Designing a minibinder against the walleye dermal sarcoma virus integrase

The target is the integrase catalytic domain from the Gag-Pol polyprotein of walleye dermal sarcoma virus. The site is a mostly helical surface with adjoining loops, and an 86-residue minibinder meets it with two helices and the loop between them.

Target sequence: LPSRPFAHLQIDFVQMCVKKPMYALVIIDVFSKWPEIIPCNKEDAKTVCDILMKDIIPRWGLPDQIDSDQGTHFTAKISQELTHSIGVAWKLHCPGHPRSSGIVERTNRTLKSKIIKAQEQLQLSKWTEVLPYVLLEMRATPKKHGLSPHEIVMGRP

Starting design: MFTEKSIKYLKRLVKPVRKAISFESRNPNVLKIMLEDLEFVIKHLSKDIEKSGNPSDEAKEVLEELKELYEETKEKYEKLLKKLKK

Co-folded model of the target and the binder:
């Protein structure tokens, strides 16, 4: 089990559209199930590194582990790019066959339908425009244990 | 332009968000992100209401509920920032 929120991340790319931005990088915090959905145009390790450095690490700190289904070569490149960019000794574990990859996979299965539904209900033509609505919904929705990602990351009363 | 579907979608957010902000927060980044998302939603709903010549009472009510959530979240965020800067 992760020791704290944002210590253990799962990542995956989802193709959203044929027009730019074509992909979403989906990042899920294993501890809280908090989602991040970031539009992007490439499915490579550099893109992951840039997003982590811009959007994740400044908010949540350095993760201890990143899981990806794209294999050991891809996760090694992520680790290499991050270590180089940070310039400080940092131990990041990127397993080749992560045990808990199912969280991001389940999230991805519903993500496209959530975005399409939100686009229809809100009458917004760009999928990126619905992200604040979809993320607010996902972060506010209680999981099976009764707490939402918002509530878990805010801390326990 | 708002629709019955869009108002129904937005109404589904109010109760869970209100529940979440009732928790005492130790994480200013969560509150800041909630403020950013609420601000975006409020801005776009306000634009849709302005464009409508005759917005429904339900649309105005949802907007006011979202604004109340925003202000409550902002107060908690500002209090937490002051506490952390001692």
């Amino acid at each position: 089990l992760p020791s704290r929120p944002f210590a253990h991340l799962q990542i995956d790319f989802v193709q959203m559209c044929v027009k730019k931005p074509m992909y979403a990088l989906v990042i899920i915090d294993v501890f809280s199930k908090w989602p991040e959905i970031i539009p992007c145009n490439k499915e490579d390790a550099k893109t992951v590194c840039d997003i982590l450095m811009k959007d994740i690490i400044p908010r949540w700190g350095l993760p201890d582990q990143i899981d990806s289904d794209q294999g050991t070569h891809f996760t090694a490149k992520i680790s290499q790019e991050l270590t180089h960019s940070i310039g400080v000794a940092w131990k990041l574990h990127c397993p080749g066959h992560p045990r808990s990859s199912g969280i991001v996979e389940r999230t991805n299965r519903t993500l496209k339908s959530k975005i399409i539904k939100a686009q229809e209900q809100l009458q917004l033509s760009k999928w990126t425009e619905v992200l604040p609505y979809v993320l607010l919904e996902m972060r506010a929705t209680p999981k099976k244990h009764g707490l939402s990602p918002h509530e878990i990351v805010m801390g326990r009363p | 332009m708002f629709t019955e579907k869009s108002i129904k979608y937005l109404k589904r957010l109010v109760k869970p968000v209100r529940k979440a902000i009732s928790f005492e927060s130790r994480n200013p980044n969560v509150l800041k992100i909630m403020l950013e998302d609420l601000e975006f939603v409020i801005k776009h709903l306000s634009k849709d209401i302005e464009k409508s010549g005759n917005p429904s009472d339900e649309a105005k009510e949802v907007l006011e509920e979202l604004k109340e959530l925003y202000e409550e979240t902002k107060e908690k965020y500002e209090k937490l920032l002051k506490k952390l800067k001692k």

All structures and binding changes here are computed predictions, not experimental observations. Each variant is made from the best design so far and compared with it. Substitutions are always in the binder.

Problem: Can you say whether the binder is predicted to attach better after F40L?

Solution: Yes, it is, and F40L is carried forward. In the binder's second helix, F40 lies against target P132 and Y133. The smaller leucine keeps only P132, while binder L13 gains contact with target L136. Losing the ring may let the helices settle more comfortably.

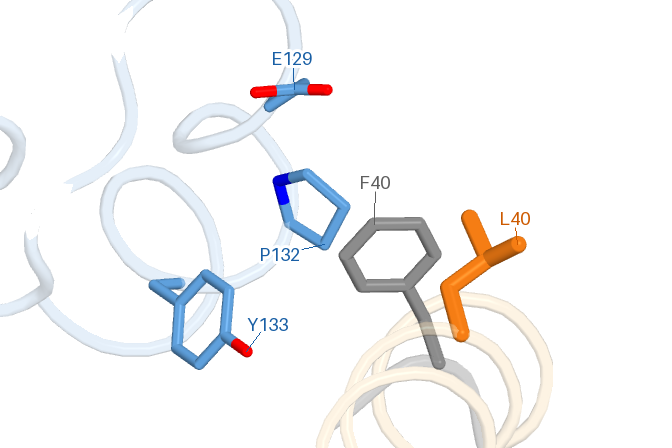
F40L beside target E129, P132 and Y133, with the old side chain gray, the new one orange and target residues blue. Throughout, dashed lines are the polar contacts of just the one model drawn; the description keeps to bonds found in a majority of the models.

Problem: What do L13Q, V30I and E36Y do to the predicted strength of the complex?

Solution: They weaken it greatly and are dropped. No reliable pose emerges. Beforehand, binder L13 in the first helix rests on target L136 and E137, while E36 only grazes target R59. Binder V30, early in the second helix, nestles among target W34, W60, H150, V153 and M154. Added polarity at 13 or bulk at 30 could hurt, but their effects cannot be separated.

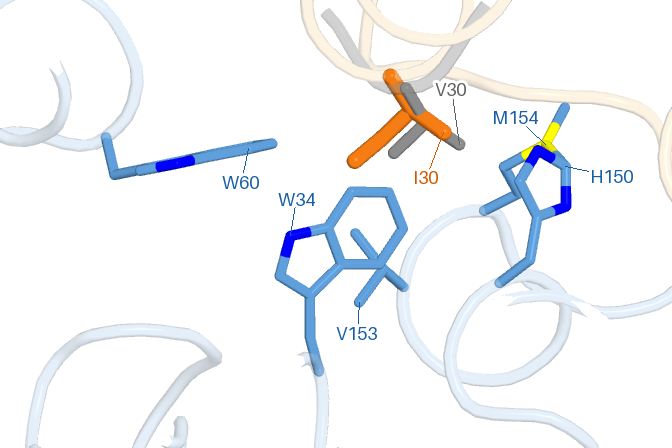
V30I among target W34, W60, H150, V153 and M154.

Problem: Should we expect F23Y, V30R and D37F to leave binding intact, or change it?

Solution: Expect a large change for the worse, with no dependable pose. Binder F23, in the loop, originally touches target E151. V30R puts a long, charged side chain into a largely hydrophobic pocket, and D37F removes the second helix's salt bridge to target R139. Either could be costly.

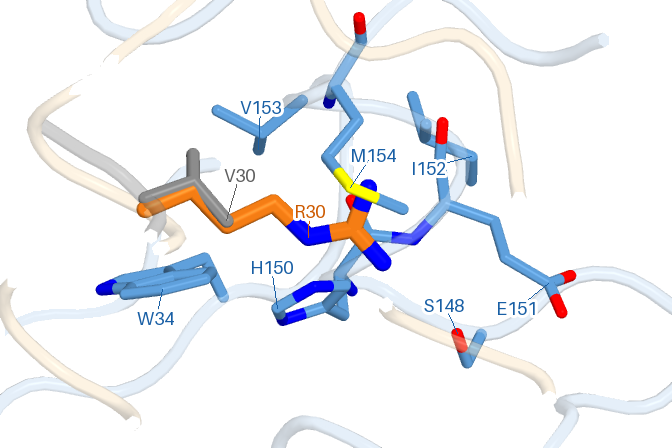
V30R laid onto the earlier design's pose, near target W34, H150, V153 and M154.

Problem: Does the variant with L13F, V30M and H44M hold the target more tightly?

Solution: Seemingly not; its predicted grip loosens sharply. Binder F13 keeps leucine's contacts, but M30 loses target W60 and H150. M44, in the second helix, touches target E129, P132 and Y133 but gives up histidine's hydrogen bond to Y133. Binder R26 and N29 also lose hydrogen bonds to the target backbone, suggesting that methionine pries open the region around position 30.

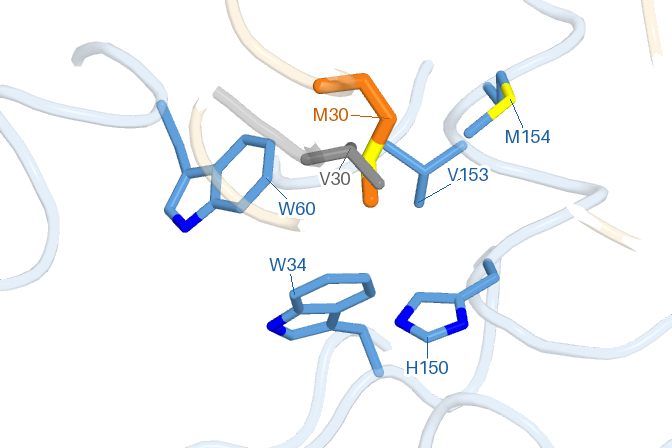
V30M with target W34, W60, H150, V153 and M154.

Problem: Will V30F, D37Y and H44L let the binder engage the target more strongly?

Solution: No, far less strongly in the prediction, which finds no convincing pose. The substitutions enlarge the pocket residue and remove the side chains that bond to target R139 and Y133. No single one can be blamed, and the best design so far still carries only F40L.

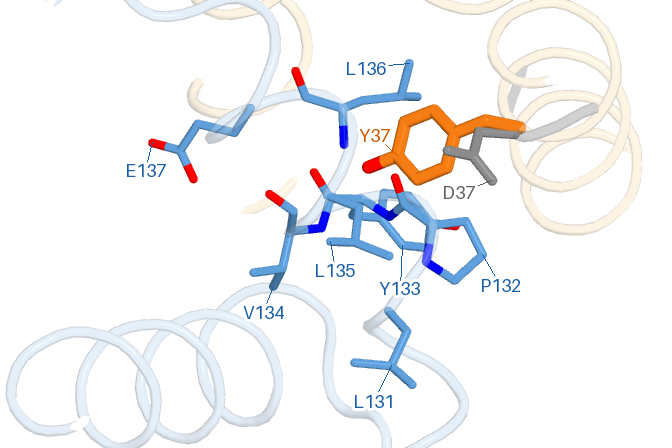
D37Y laid onto the earlier design's pose, near target P132, Y133, L135 and L136.

Problem: Determine whether predicted binding rises after A20Q.

Solution: Yes, it rises, and A20Q is kept. Late in the first helix, binder A20 touches only target H150. Glutamine keeps that contact and reaches further, hydrogen bonding to target S148, E151 and the backbone of A140. Its amide can both donate and accept hydrogen bonds, which appears to suit this polar patch and outweigh the loss of binder K19's salt bridge to target E151.

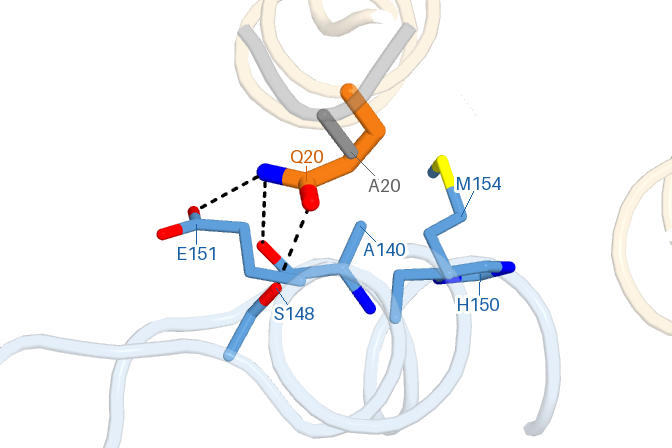
A20Q with target A140, S148, H150, E151 and M154.

Problem: Could you say whether the binder attaches better after M34H?

Solution: No, it is predicted to attach much less well. Binder M34, in the second helix, leans on target H150. Histidine keeps the contact and adds a hydrogen bond, while binder D37 slips off target P132. The contacts do not explain so large a loss, though a rigid polar ring may fit poorly where a flexible, greasy chain sat.

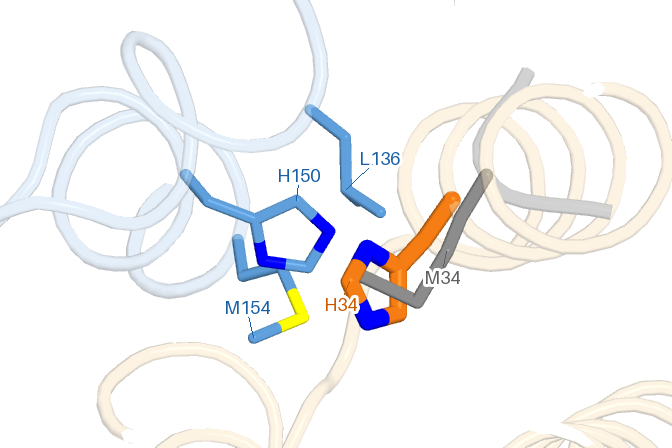
M34H near target L136, H150 and M154.

Problem: What does D37F alone do to the strength of the complex?

Solution: It severely weakens the modelled complex, leaving no trustworthy pose. Binder D37 fits against target P132 and L136 while pairing with R139. Phenylalanine removes the charge and adds bulk, and either may explain why this substitution is damaging even by itself.

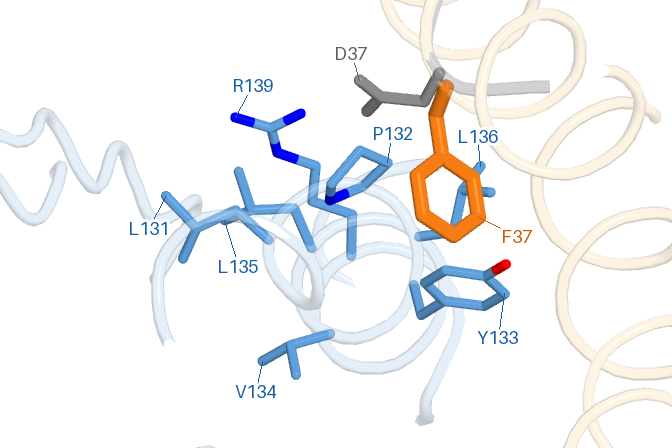
D37F laid onto the earlier design's pose, near target P132, L136 and R139.

Problem: Should we expect V30G, L38I and L40F to preserve binding, or change it?

Solution: Expect a change for the worse. Without a side chain, binder G30 only brushes target W60, H150 and M154. Next to target L136, I38 is more distant than the leucine it replaces in the second helix. F40 touches target P132, as leucine does. Looser packing is a plausible cause, though the variant also reverses the earlier gain at 40.

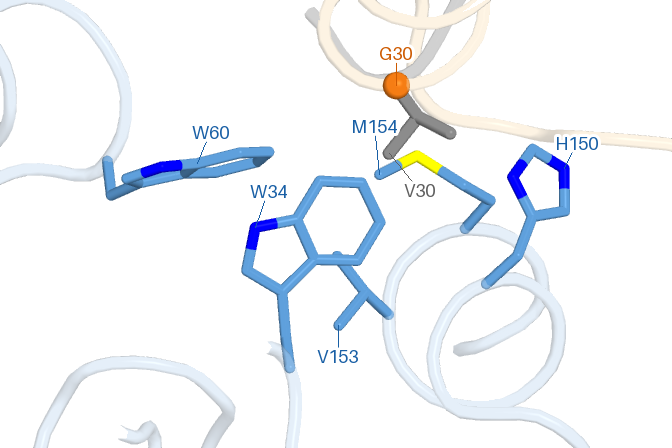
V30G amid target W34, W60, H150, V153 and M154.

Problem: Does the D48Y variant hold on to the target more tightly?

Solution: Seemingly not; its modelled grip loosens. Binder D48, late in the second helix, has no lasting target contact. Tyrosine reaches target L124 and hydrogen bonds to the backbone of L122, but binder L13 loses contact with target Y133. The new contacts at the edge may come at the expense of central packing.

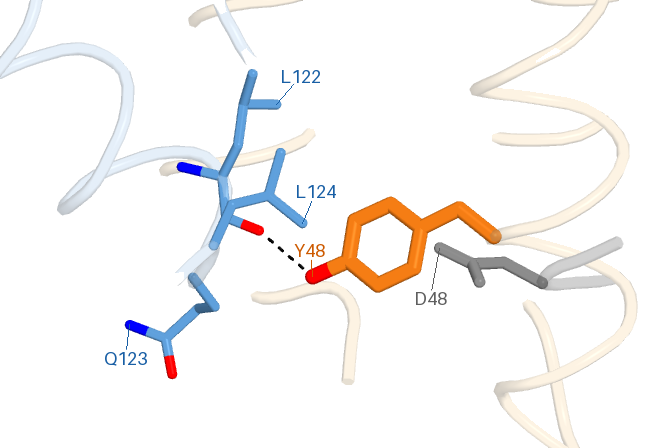
D48Y beside target L122, Q123 and L124.

Problem: Will S6H, R12A and I33A let the binder engage more strongly?

Solution: No, predicted engagement is much weaker. In the first helix, binder S6 hydrogen bonds with target Q121, whereas H6 retains only the contact with L122. Binder R12 has little contact to lose. In the second helix, trimming I33 to alanine keeps target W34 but gives up R59 and W60. Losses at 6 and 33 may both contribute.

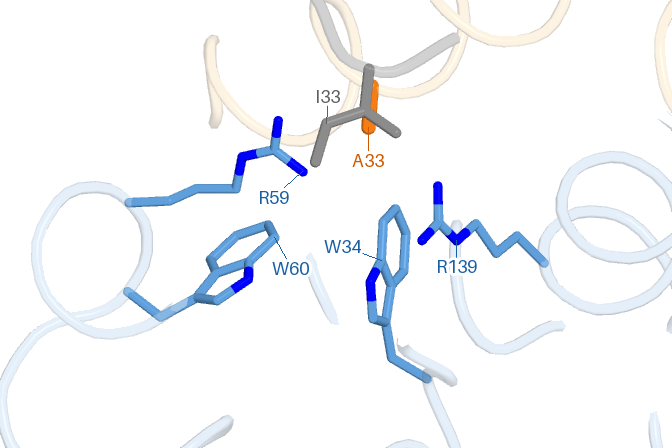
I33A with target W34, R59, W60 and R139.

Problem: Determine whether binding rises after P16I.

Solution: No, predicted binding stays about flat, so proline remains. Binder P16, in the first helix, sits on target A140, and isoleucine also reaches E137. Losses elsewhere, including binder V30's contact with target W60, may offset the gain.

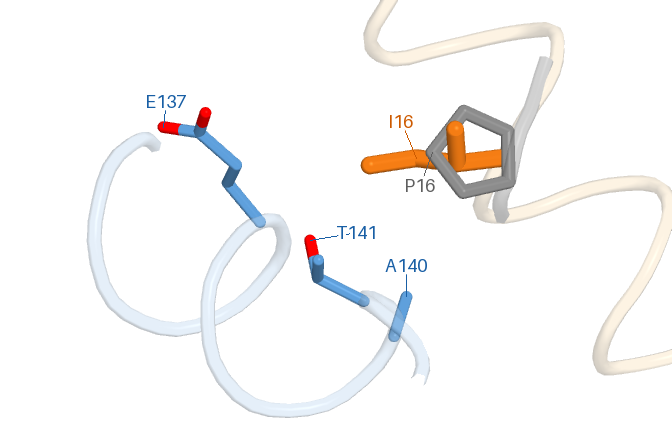
P16I next to target E137, A140 and T141.

Problem: Can you tell whether the binder attaches better after L13K?

Solution: No, it is expected to attach far less well. Binder L13 covers target Y133, L136 and E137. Lysine forms a salt bridge with E137 but leaves the other two, and binder Y9 loses its contact with target Y133 and hydrogen bond to E137. The charge pair apparently cannot replace hydrophobic packing here.

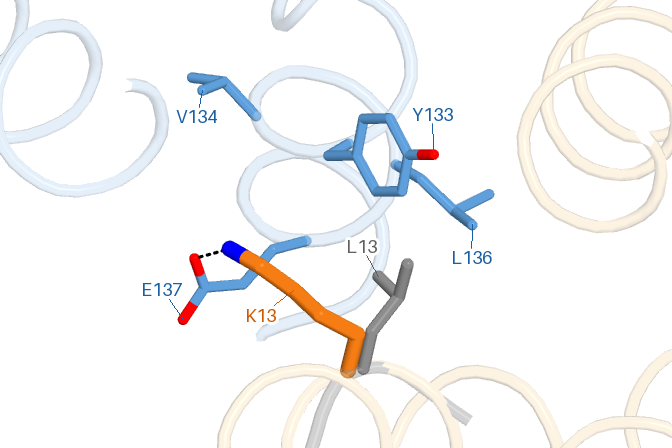
L13K with target Y133, V134, L136 and E137.

Problem: What do K5R, F23Y and I33T do to the strength of the complex?

Solution: They strengthen it in the prediction and are carried forward. Binder R5, like the lysine before it, barely reaches the target from the first helix. Binder Y23 keeps target E151 and adds M154. T33 stays on target W34 and trades isoleucine's contacts with R59 and W60 for a hydrogen bond to R59. A hydroxyl plausibly suits that polar neighbor, but the credit belongs to the set.

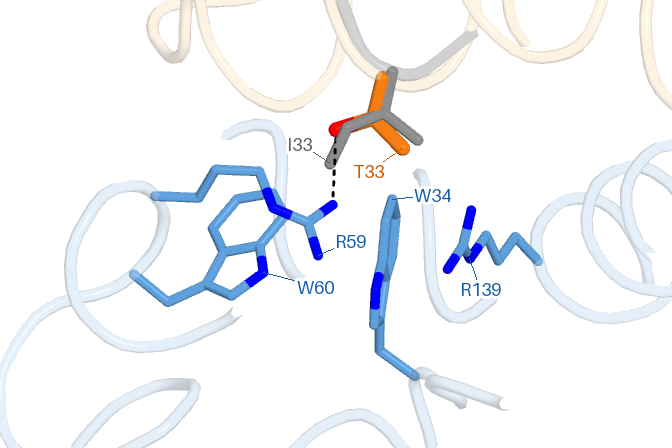
I33T with target W34, R59, W60 and R139.

Problem: Should we expect D37F to leave binding intact in this updated design, or change it?

Solution: Expect it to become much worse, again without a reliable pose. Binder D37 still contacts target P132 and L136 and pairs with R139, and the newer substitutions do not make phenylalanine tolerable.

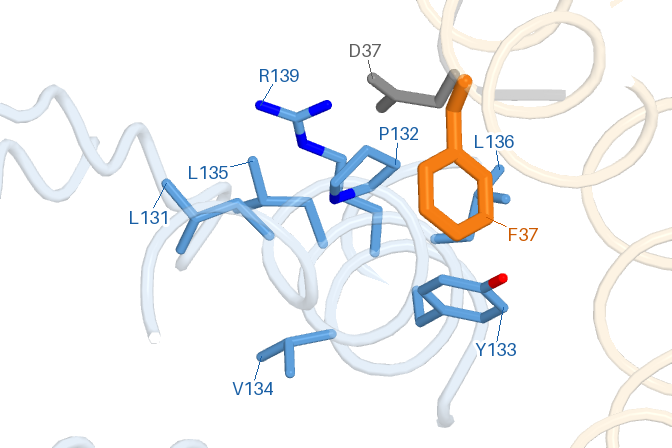
D37F laid onto the preceding design's pose, beside target P132, L136 and R139.

The best design overall combines K5R, A20Q, F23Y, I33T and F40L. It is predicted to bind far better than the starting design, with a confidently modelled interface.

Final design: MFTERSIKYLKRLVKPVRKQISYESRNPNVLKTMLEDLELVIKHLSKDIEKSGNPSDEAKEVLEELKELYEETKEKYEKLLKKLKK

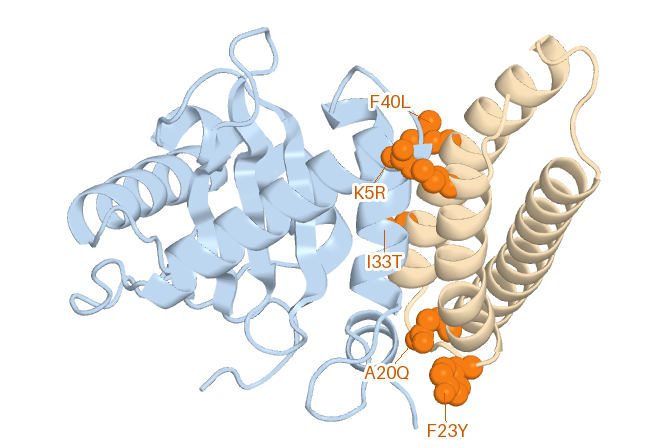
The final complex, with the target pale blue, the binder pale orange and side chains that differ from the start as orange spheres.

What does this target want? The predictions favor hydrophobic packing on target Y133 and L136, supplied by binder residues including L13, V17, L38 and V41. They favor methionine at binder 34 against target H150, and leucine at 40 against P132. Valine at binder 30 suits the pocket beside target W34 and W60: every replacement fares worse, although none is tried alone.

The favored polar residues have specific partners. Binder D37 pairs with target R139, and Q20 bonds to target A140, S148 and E151. Binder S6 and H44 bond to target Q121 and Y133, though neither is tested separately. Binder Y23 and T33 are favored as part of a set with R5.

The predictions argue against aromatic rings at binder 37, lysine at 13, histidine at 34 and tyrosine at 48. The last three each add a salt bridge or hydrogen bond and still lose ground, so a new bond seems most useful when the surrounding packing survives.